# Sequence changes in a minibinder against a bacterial histidine phosphatase family protein

The target is a bacterial histidine phosphatase family protein.

Target sequence: MRLTAAQLTRLPQAAGTERLPVVCLARHGQTAWTISHQHTGVSDLPLTAAGEAEAIRLGERIFGRIFAAVFTSPSQRAVRTCELAGFGSEAVVEPDLAEWNYGAYEGRTTAEIHAERPGWQLFRDGCPSGESPEEVAARADRVIRGVQAIGGDVLLFSSGHFLRMFAARWLGLEPVAGRYFVLGTASLSEMGYEHDRSEPVIRIWDEMHHERADTQHAPERETT

Starting binder sequence: VVLDLDAVHDDEDRERRFAALDEARESGELSDSTVRAARFLVVRAEQEHHRENGLPTESYLALL

Predicted starting complex, target first:
């Protein structure tokens, strides 16, 4: 495909709009380990049936929205959430969206880890044989620079701890601040700006209240 | 400028397109937002070529 200057200028992504762009963050749907609160990094678990239903409802919440680009974590739980939300054909796999590599703590709960290491905190201490907070922050910083270079609205499908780090880094906070954010499965959050691109803000965080008043369908929160 | 997306196979091909887009921005032929959108298309073409040919893919966003 060859594009002239006139054709390039007409690209939807080329619109130099006055509206400030947003970055939408979607956490994958429920898995067996989100129920049991086990750290799920490199373990490639599928969605539960409830997790698939959550992903379909996530798609209904963002139906009709146009994104300049859609990216997904390589994990099957993120890819499947992205597909069920209706973005499977346009999504690009982005390795930097992968969940935190928990190393020796993969598959453990926080309670099990605290039995061996009282006072352990992921966003401060990282994981033995896994990633440090600084390594995850560096990945988040790369993703932030890339989405800002696109210049339009972007949708990201990823995992709870990575998206919490992303939010901390979007705000210019230290990696340890990621501990203050909590996300439910299949939640939607929006990063953006207040007055101009020098003023990064969180516009919406952990949105699930518009699905219904029924708490039985509430996505699981980050409790680990 | 004419952007050819059919032959973006490696770093050299990508950087050549980026240089042409930068020149078009500097001359006023393309806006900054158009150049940003076009750079994304170049990276997508490169990575799609890699995927189709069983070559290693790289972070889309790292190449922008």
């Amino acid at each position: 495909m060859r594009l002239t200057a006139a054709q390039l200028t007409r690209l939807p992504q080329a619109a130099g709009t006055e509206r400030l762009p947003v970055v939408c963050l979607a956490r994958h749907g429920q898995t067996a380990w989100t129920i049991s609160h086990q750290h799920t990094g490199v373990s490639d678990l599928p969605l539960t049936a409830a997790g698939e239903a959550e992903a379909i409802r996530l798609g209904e919440r963002i139906f009709g929205r146009i994104f300049a680009a859609v990216f997904t974590s390589p994990s099957q739980r993120a890819v499947r959430t992205c597909e069920l939300a209706g973005f499977g054909s346009e999504a690009v796999v982005e390795p930097d969206l992968a969940e935190w590599n928990y190393g020796a703590y993969e598959g453990r709960t926080t309670a099990e880890i605290h039995a061996e290491r009282p006072g352990w905190q992921l966003f401060r201490d990282g994981c033995p044989s896994g990633e440090s907070p600084e390594e995850v922050a560096a990945r988040a910083d790369r993703v932030i620079r890339g989405v800002q270079a696109i210049g339009g609205d972007v949708l990201l499908f990823s995992s709870g701890h990575f998206l919490r780090m992303f939010a901390a880094r979007w705000l210019g906070l230290e990696p340890v601040a990621g501990r203050y954010f909590v996300l439910g499965t299949a939640s939607l959050s929006e990063m953006g700006y207040e007055h101009d691109r020098s003023e990064p803000v969180i516009r919406i965080w952990d949105e699930m209240h518009h699905e219904r008043a029924d708490t039985q369908h509430a996505p699981e929160r980050e409790t680990t | 400028v004419v952007l050819d997306l059919d032959a973006v196979h490696d770093d050299e091909d990508r950087e050549r397109r980026f240089a042409a887009l930068d020149e078009a921005r500097e001359s006023g032929e393309l806006s900054d937002s158009t150049v940003r959108a076009a750079r994304f298309l170049v990276v997508r073409a490169e990575q799609e070529h890699h995927r189709e040919n069983g070559l290693p893919t790289e972070s889309y966003l790292a190449l922008l």

All structures here are computed, so every effect on binding is a prediction, not a measurement.

## 1. F40Y, T57M and L64Y

In the starting binder, Phe40 of helix 2 rests against target Ala69, Phe71 and Ile150. In the binder's C-terminal loop, Leu64 also meets Ile150, while Thr57 has no stable partner.

Predicted binding is improved, and this candidate becomes the current lead. Tyr40 keeps an aromatic ring against the target and adds hydrogen bonds to the backbone of Val70 and Glu90. Met57 reaches target Val93 and Pro95, and Tyr64 stays on Ile150. The hydroxyl of Tyr40 plausibly anchors helix 2, although the gain cannot be assigned to one change.

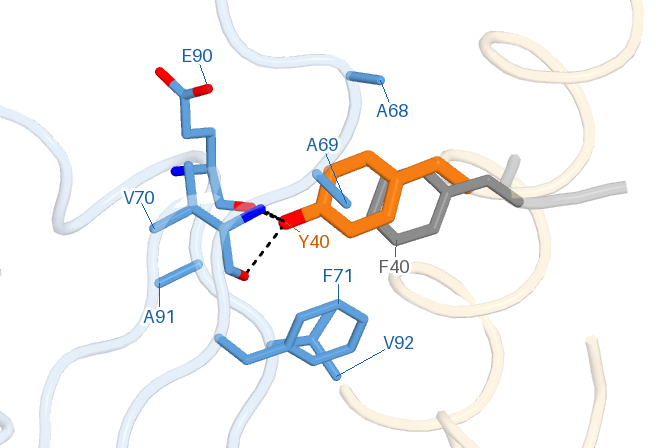
F40Y, with the old side chain in gray, the new one in orange, and target residues including Val70, Glu90 and Val92 in blue. Only one of the repeated predictions is pictured each time, with dashes for its possible hydrogen bonds; some don't hold up in repeat predictions, and the text doesn't count them.

## 2. R17Q, S59R and Y64L

Binder Ser59 hydrogen-bonds to target Glu94, Tyr64 lies against target Ile150, and Arg17 in helix 1 makes no lasting contact.

The candidate is far less likely to bind than the current lead, by the model. No reliable bound arrangement emerges, so contacts cannot explain the result. Arginine complements glutamate in charge, but may be too long to replace serine's short hydrogen bond.

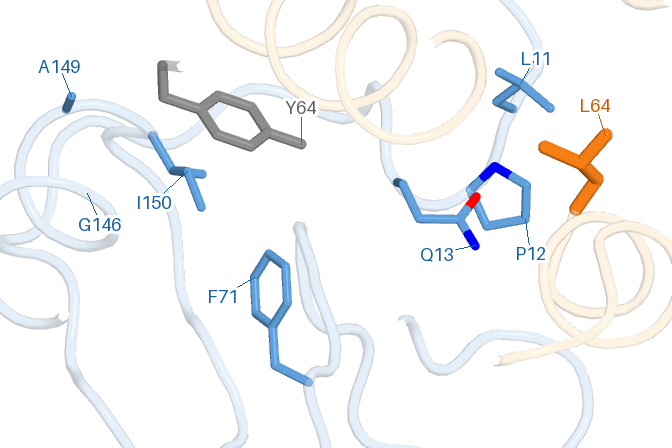
Y64L, overlaid on the earlier design's pose, near target Phe71, Ala149 and Ile150.

## 3. V2T and S33G

Val2, in the binder's strand, only grazes target Arg2 and Leu3. Ser33 in helix 2 sits against target Ala14 and hydrogen-bonds to its backbone.

The modelled interface improves, and both changes are carried forward. Thr2 settles against target Arg2, while Gly33 gives up the hydrogen bond and just brushes target Gln13. Binder Ala37 now meets target Leu11, and Tyr40 reaches target Ala68. Threonine suits a strand, and removing the serine side chain may let the helix seat more closely, but neither effect is isolated.

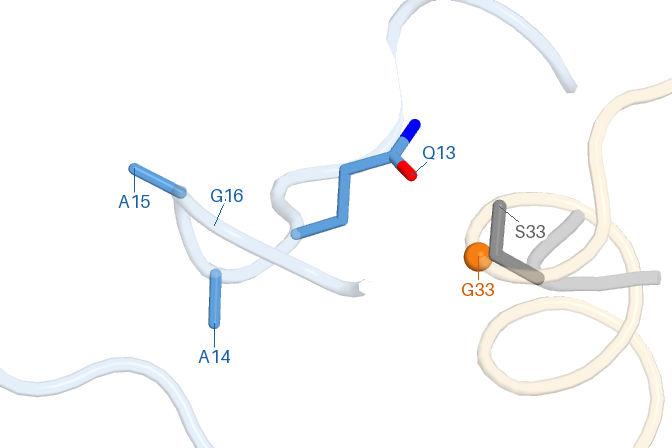
S33G beside target Gln13, Ala14, Ala15 and Gly16.

## 4. A38W and Y40H

Binder Ala38 lightly touches target Leu8 and Leu11. Tyr40 lies against target Ala68, Ala69 and Val92 and bonds to the backbone of Val70 and Glu90.

Predicted affinity decreases, so the current lead stands. His40 preserves those hydrogen bonds, and Trp38 contacts target Leu3, Leu8 and Leu11. However, binder Leu30, Thr34 and Ala37 lose their packing against target Ala5, Leu8 and Leu11, respectively. The bulky indole may make its own contacts at the cost of lifting its neighbors away.

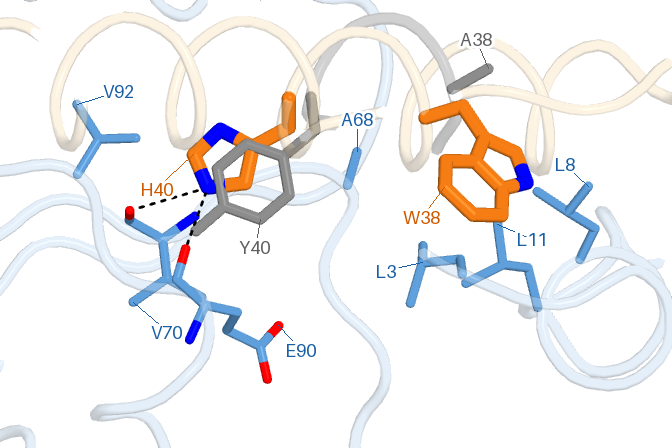
Y40H and A38W with target Leu8, Leu11, Val70 and Glu90.

## 5. T34Y, R44Y and E58M

Binder Thr34 contacts target Leu8 and hydrogen-bonds to Gln13. Arg44 bonds to the backbone of target Ser89 and lies along Glu90 and Val92, while Glu58 skims target Pro95.

These changes are predicted to weaken binding greatly. Tyr34 trades target Leu8 for Thr9, Tyr44 keeps the arginine's partners, and Met58 remains peripheral. Elsewhere, binder Asp4 loses its salt bridge to target Arg2, and binder Arg36 and Tyr40 leave Ala68. The added rings may shift the binder's seating.

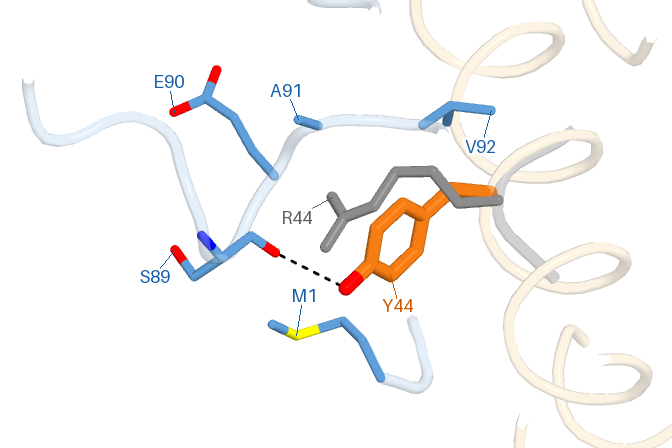
R44Y near target Ser89, Glu90 and Val92.

## 6. L3I and Y40R

Binder Leu3 pairs backbone to backbone with target Leu3 and leans on target Leu8. Tyr40 bridges the backbone of target Val70 and Glu90.

The modelled interface deteriorates sharply. Ile3 keeps the pairing but loses Leu8. Arg40 bonds to the backbone of target Ala68, forfeiting the tyrosine's packing and hydrogen bonds. A flexible, charged chain probably suits this largely nonpolar patch poorly, though the strand change may also contribute.

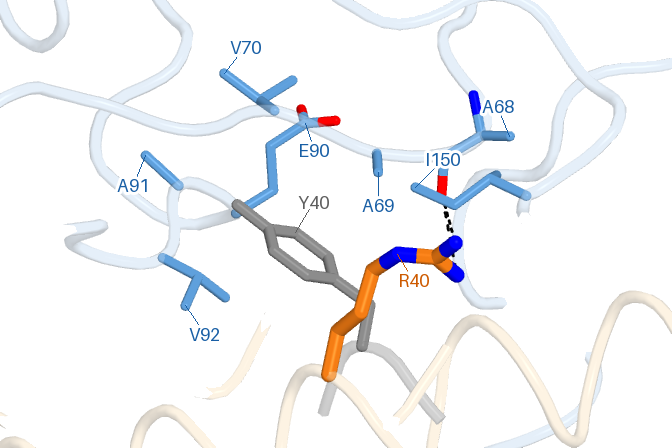
Y40R among target Ala68, Val70, Glu90 and Val92.

## 7. S31P, Y40Q and L61V

Binder Ser31 grazes target Gln13, and Tyr40 covers target Ala68, Ala69 and Val92. Leu61 nestles among target Phe71, Val143, Gly146 and Val147, with its backbone bonded to Glu94.

Predicted binding is greatly reduced, and the binder cannot be placed with confidence. Glutamine lacks the ring and valine has less reach than leucine, so lost nonpolar packing is a possible cause.

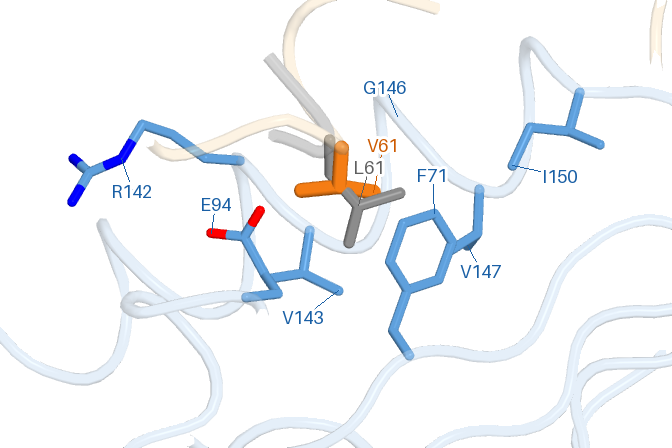
L61V with target Phe71, Glu94, Val143 and Val147.

## 8. D4E and D6E

Binder Asp4 forms a salt bridge with target Arg2, and Asp6 hydrogen-bonds to the backbone of target Met1.

Predicted affinity decreases steeply. Both glutamates retain these interactions, Glu6 adds packing against Met1, and only the contact between binder Tyr40 and target Ala68 disappears. The contacts do not account for so large a decline.

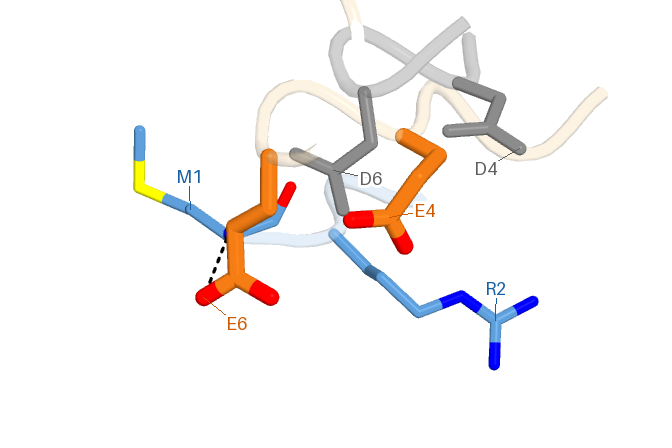
D4E and D6E beside target Met1 and Arg2.

## 9. R44A, L61F and Y64F

Binder Arg44 engages target Ser89, Glu90 and Val92. Leu61 occupies the site around target Phe71 and Val143, and Tyr64 rests on target Ile150.

By the model, this candidate is much less likely to bind. Ala44 retains only a faint touch on Val92. Phe61 keeps the leucine's neighbors but loses the backbone bond to target Glu94, and Phe64 slips off Ile150. Losing hydrogen bonds from both helix and loop may be the cost.

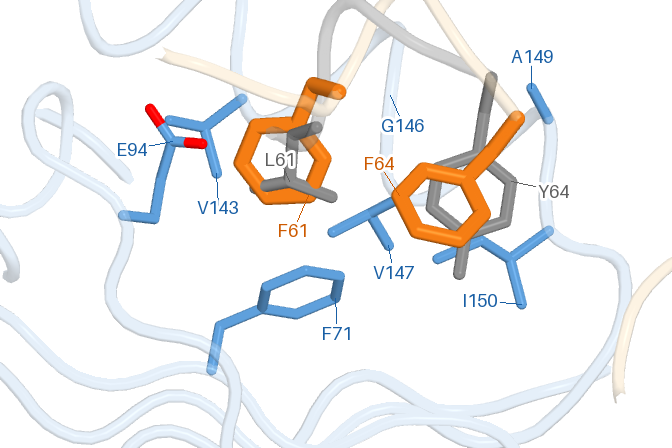
L61F and Y64F near target Phe71, Glu94, Ala149 and Ile150.

## 10. M57T, Y60L and Y64L

In the binder's loop, Met57 brushes target Pro95 and Tyr64 meets target Ile150. Tyr60 contacts target Val92 and bonds through its backbone to Glu94.

The modelled interface deteriorates markedly. Thr57 has no stable partner, and Leu64 keeps Ile150. Leu60 touches target Phe71 and Val92 but loses the Glu94 bond, while binder Tyr40 loses its bond to target Val70. The loop's larger residues may help hold these polar contacts in position.

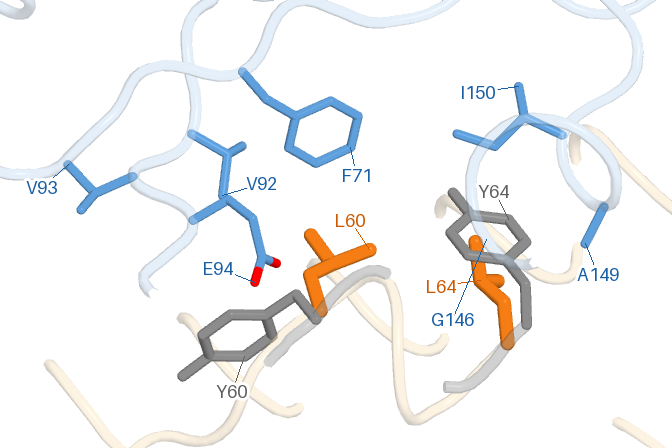
Y60L and Y64L with target Phe71, Val92, Glu94 and Ile150.

## 11. L30F, Q47F and S59Y

Binder Leu30 touches target Ala5, and Ser59 bonds to target Glu94. Gln47 lies along target Val92 and Val93, hydrogen-bonding to the latter's backbone.

The combination is predicted to weaken binding severely and yields no dependable complex. Phenylalanine cannot reproduce glutamine's hydrogen bond, and the rings may crowd the interface, but both explanations are conjecture.

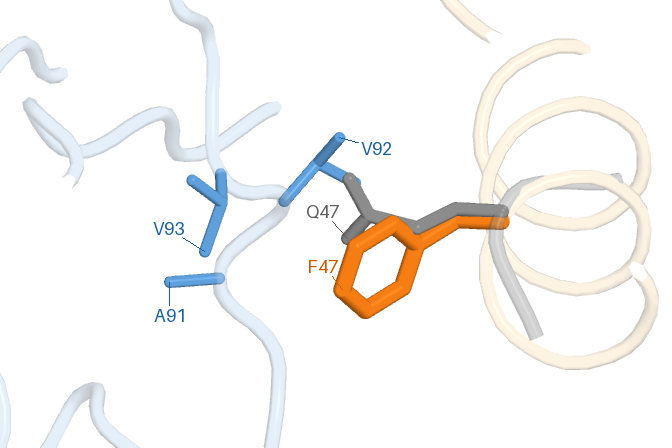
Q47F, superimposed on the earlier design's pose, beside target Ala91, Val92 and Val93.

## 12. Y40W, L41Y and Q47R

Along binder helix 2, Tyr40 bonds to target Val70 and Glu90, Leu41 contacts target Leu11, and Gln47 bonds to target Val93.

A large decrease in predicted affinity follows, with the binder's position left uncertain. Every replacement is larger than the original, so this helix face may no longer fit.

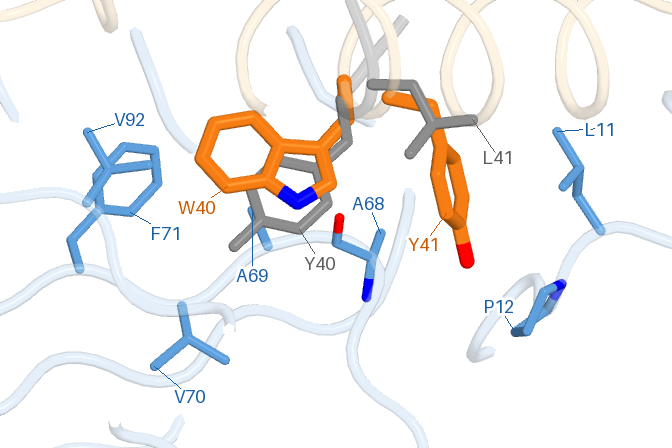
Y40W and L41Y near target Leu11, Val70, Phe71 and Val92.

## 13. L30H, R36S and Y60M

Binder Leu30 meets target Ala5, Arg36 lies against target Ala68 and Gly151, and Tyr60 engages target Val92 and Glu94.

Predicted binding is strongly reduced. No trustworthy placement is available to show why, though weaker packing at several separate sites is plausible.

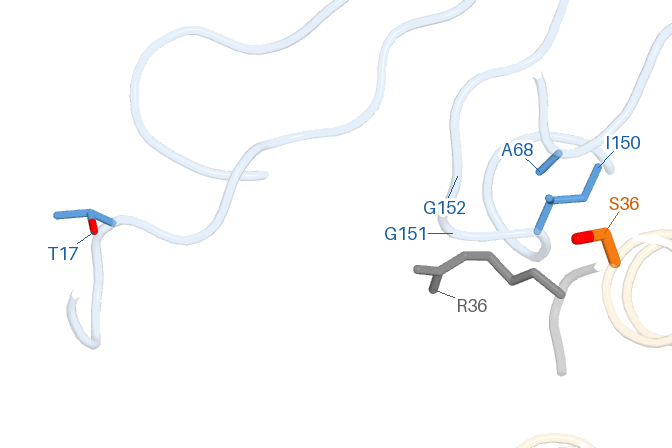
R36S with target Ala68, Ile150, Gly151 and Gly152.

## 14. D13S, E26R and E46L

Binder Asp13 and Glu26 in helix 1, and Glu46 in helix 2, have no persistent contact with the target.

Predicted affinity increases, and this candidate becomes the current lead. The new residues likewise make no stable target contact, so contacts do not explain the gain. The changes make the binder less negative, which might benefit its fold or its long-range electrostatics.

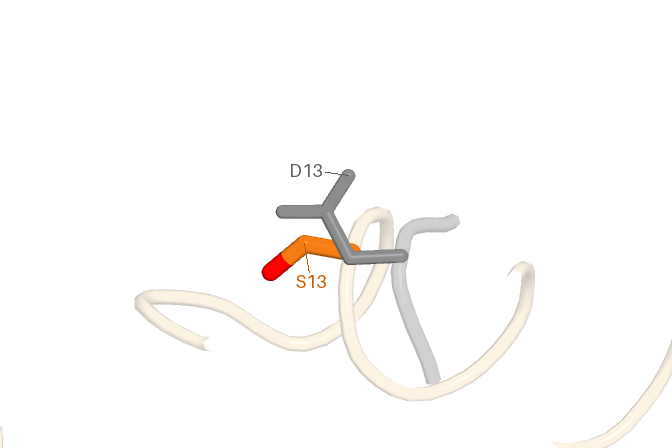
D13S, with no target residue near enough to be drawn.

## 15. T2F, L5V and Q47V

Binder Thr2 rests on target Arg2, Leu5 pairs with the backbone of target Met1, and Gln47 bonds to target Val93.

This candidate is far less likely to bind than the current lead, by the model, and its bound orientation is unresolved. Valine cannot supply the glutamine's hydrogen bond, and the other changes might disturb the N-terminal pairing.

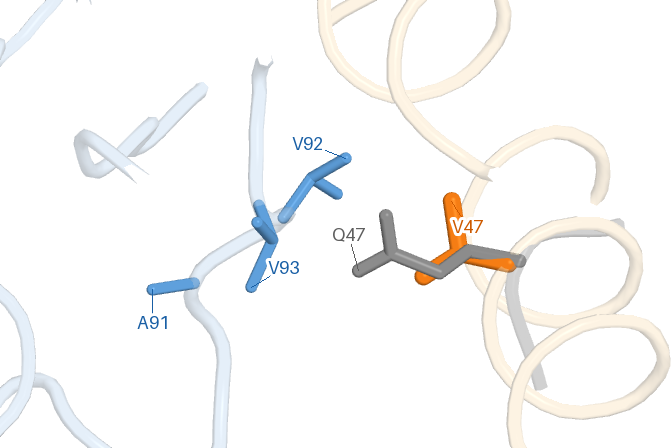
Q47V, laid over the earlier design's pose, near target Ala91, Val92 and Val93.

## 16. G33R, Y60P and L61M

Binder Gly33 skims target Gln13 and Ala14. Tyr60 and Leu61 both bond through their backbones to target Glu94, with their side chains against Val92 and the Phe71 site, respectively.

The modelled interface deteriorates substantially. Arg33 hydrogen-bonds to Gln13 and Met61 preserves the leucine's contacts, but Pro60, lacking an amide hydrogen, loses its Glu94 bond. Binder Thr34, Arg36 and Ala37 also lose some packing. The missing bond, a displaced helix or both could be responsible.

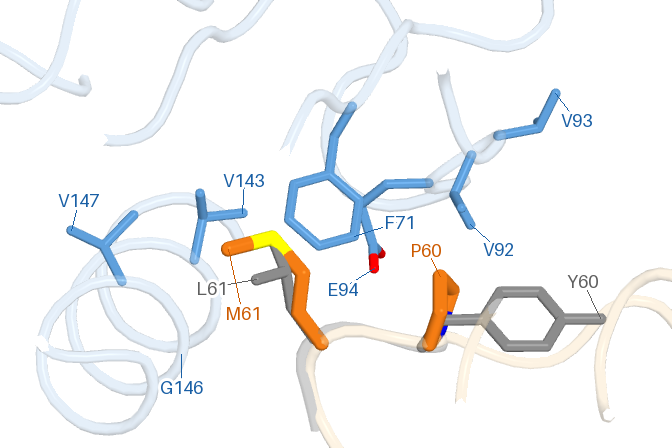
L61M and Y60P with target Phe71, Val92, Glu94 and Val143.

## What the predictions favor

The best design is candidate 14, which carries V2T, D13S, E26R, S33G, F40Y, E46L, T57M and L64Y. Its predicted binding is greatly improved over the start.

Final binder sequence: VTLDLDAVHDDESRERRFAALDEARRSGELSDGTVRAARYLVVRALQEHHRENGLPMESYLALY

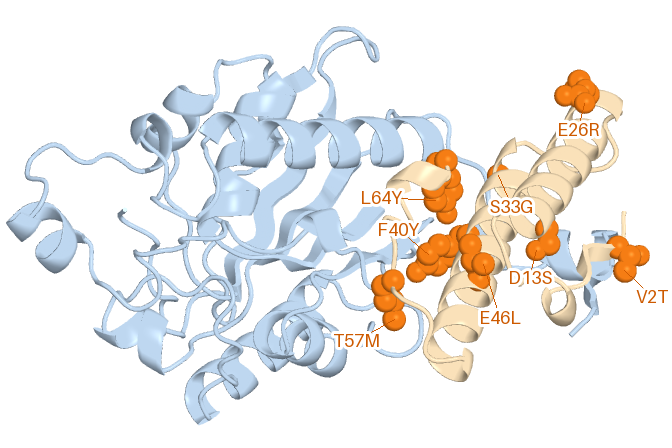
The final complex, with the target in pale blue, the binder in pale orange and side chains that differ from the start as orange spheres.

Because every candidate combines changes, preferences at single positions are inferences. At the binder's N-terminus, the predictions favor backbone pairing with target Met1, Leu3 and Ala5, supported by threonine at binder position 2, leucine at 3 and short acidic side chains at 4 and 6.

On helix 2, they favor small residues at 33, 34 and 38, and a tyrosine at 40 that combines nonpolar packing with hydrogen bonds to the target backbone. Binder Arg36, Arg44 and Gln47 use long polar side chains to reach further backbone groups. In the C-terminal loop, Ser59, Tyr60 and Leu61 hold target Glu94, Leu61 fills the nonpolar site by target Phe71, and Tyr64 covers target Ile150.

The predictions disfavor added bulk on the helix's contact face and replacements that sacrifice the hydrogen bonds to target Val70, Glu90 or Glu94. Even conservative changes at the interface can fare poorly, whereas replacing acidic residues outside it accompanies a predicted gain.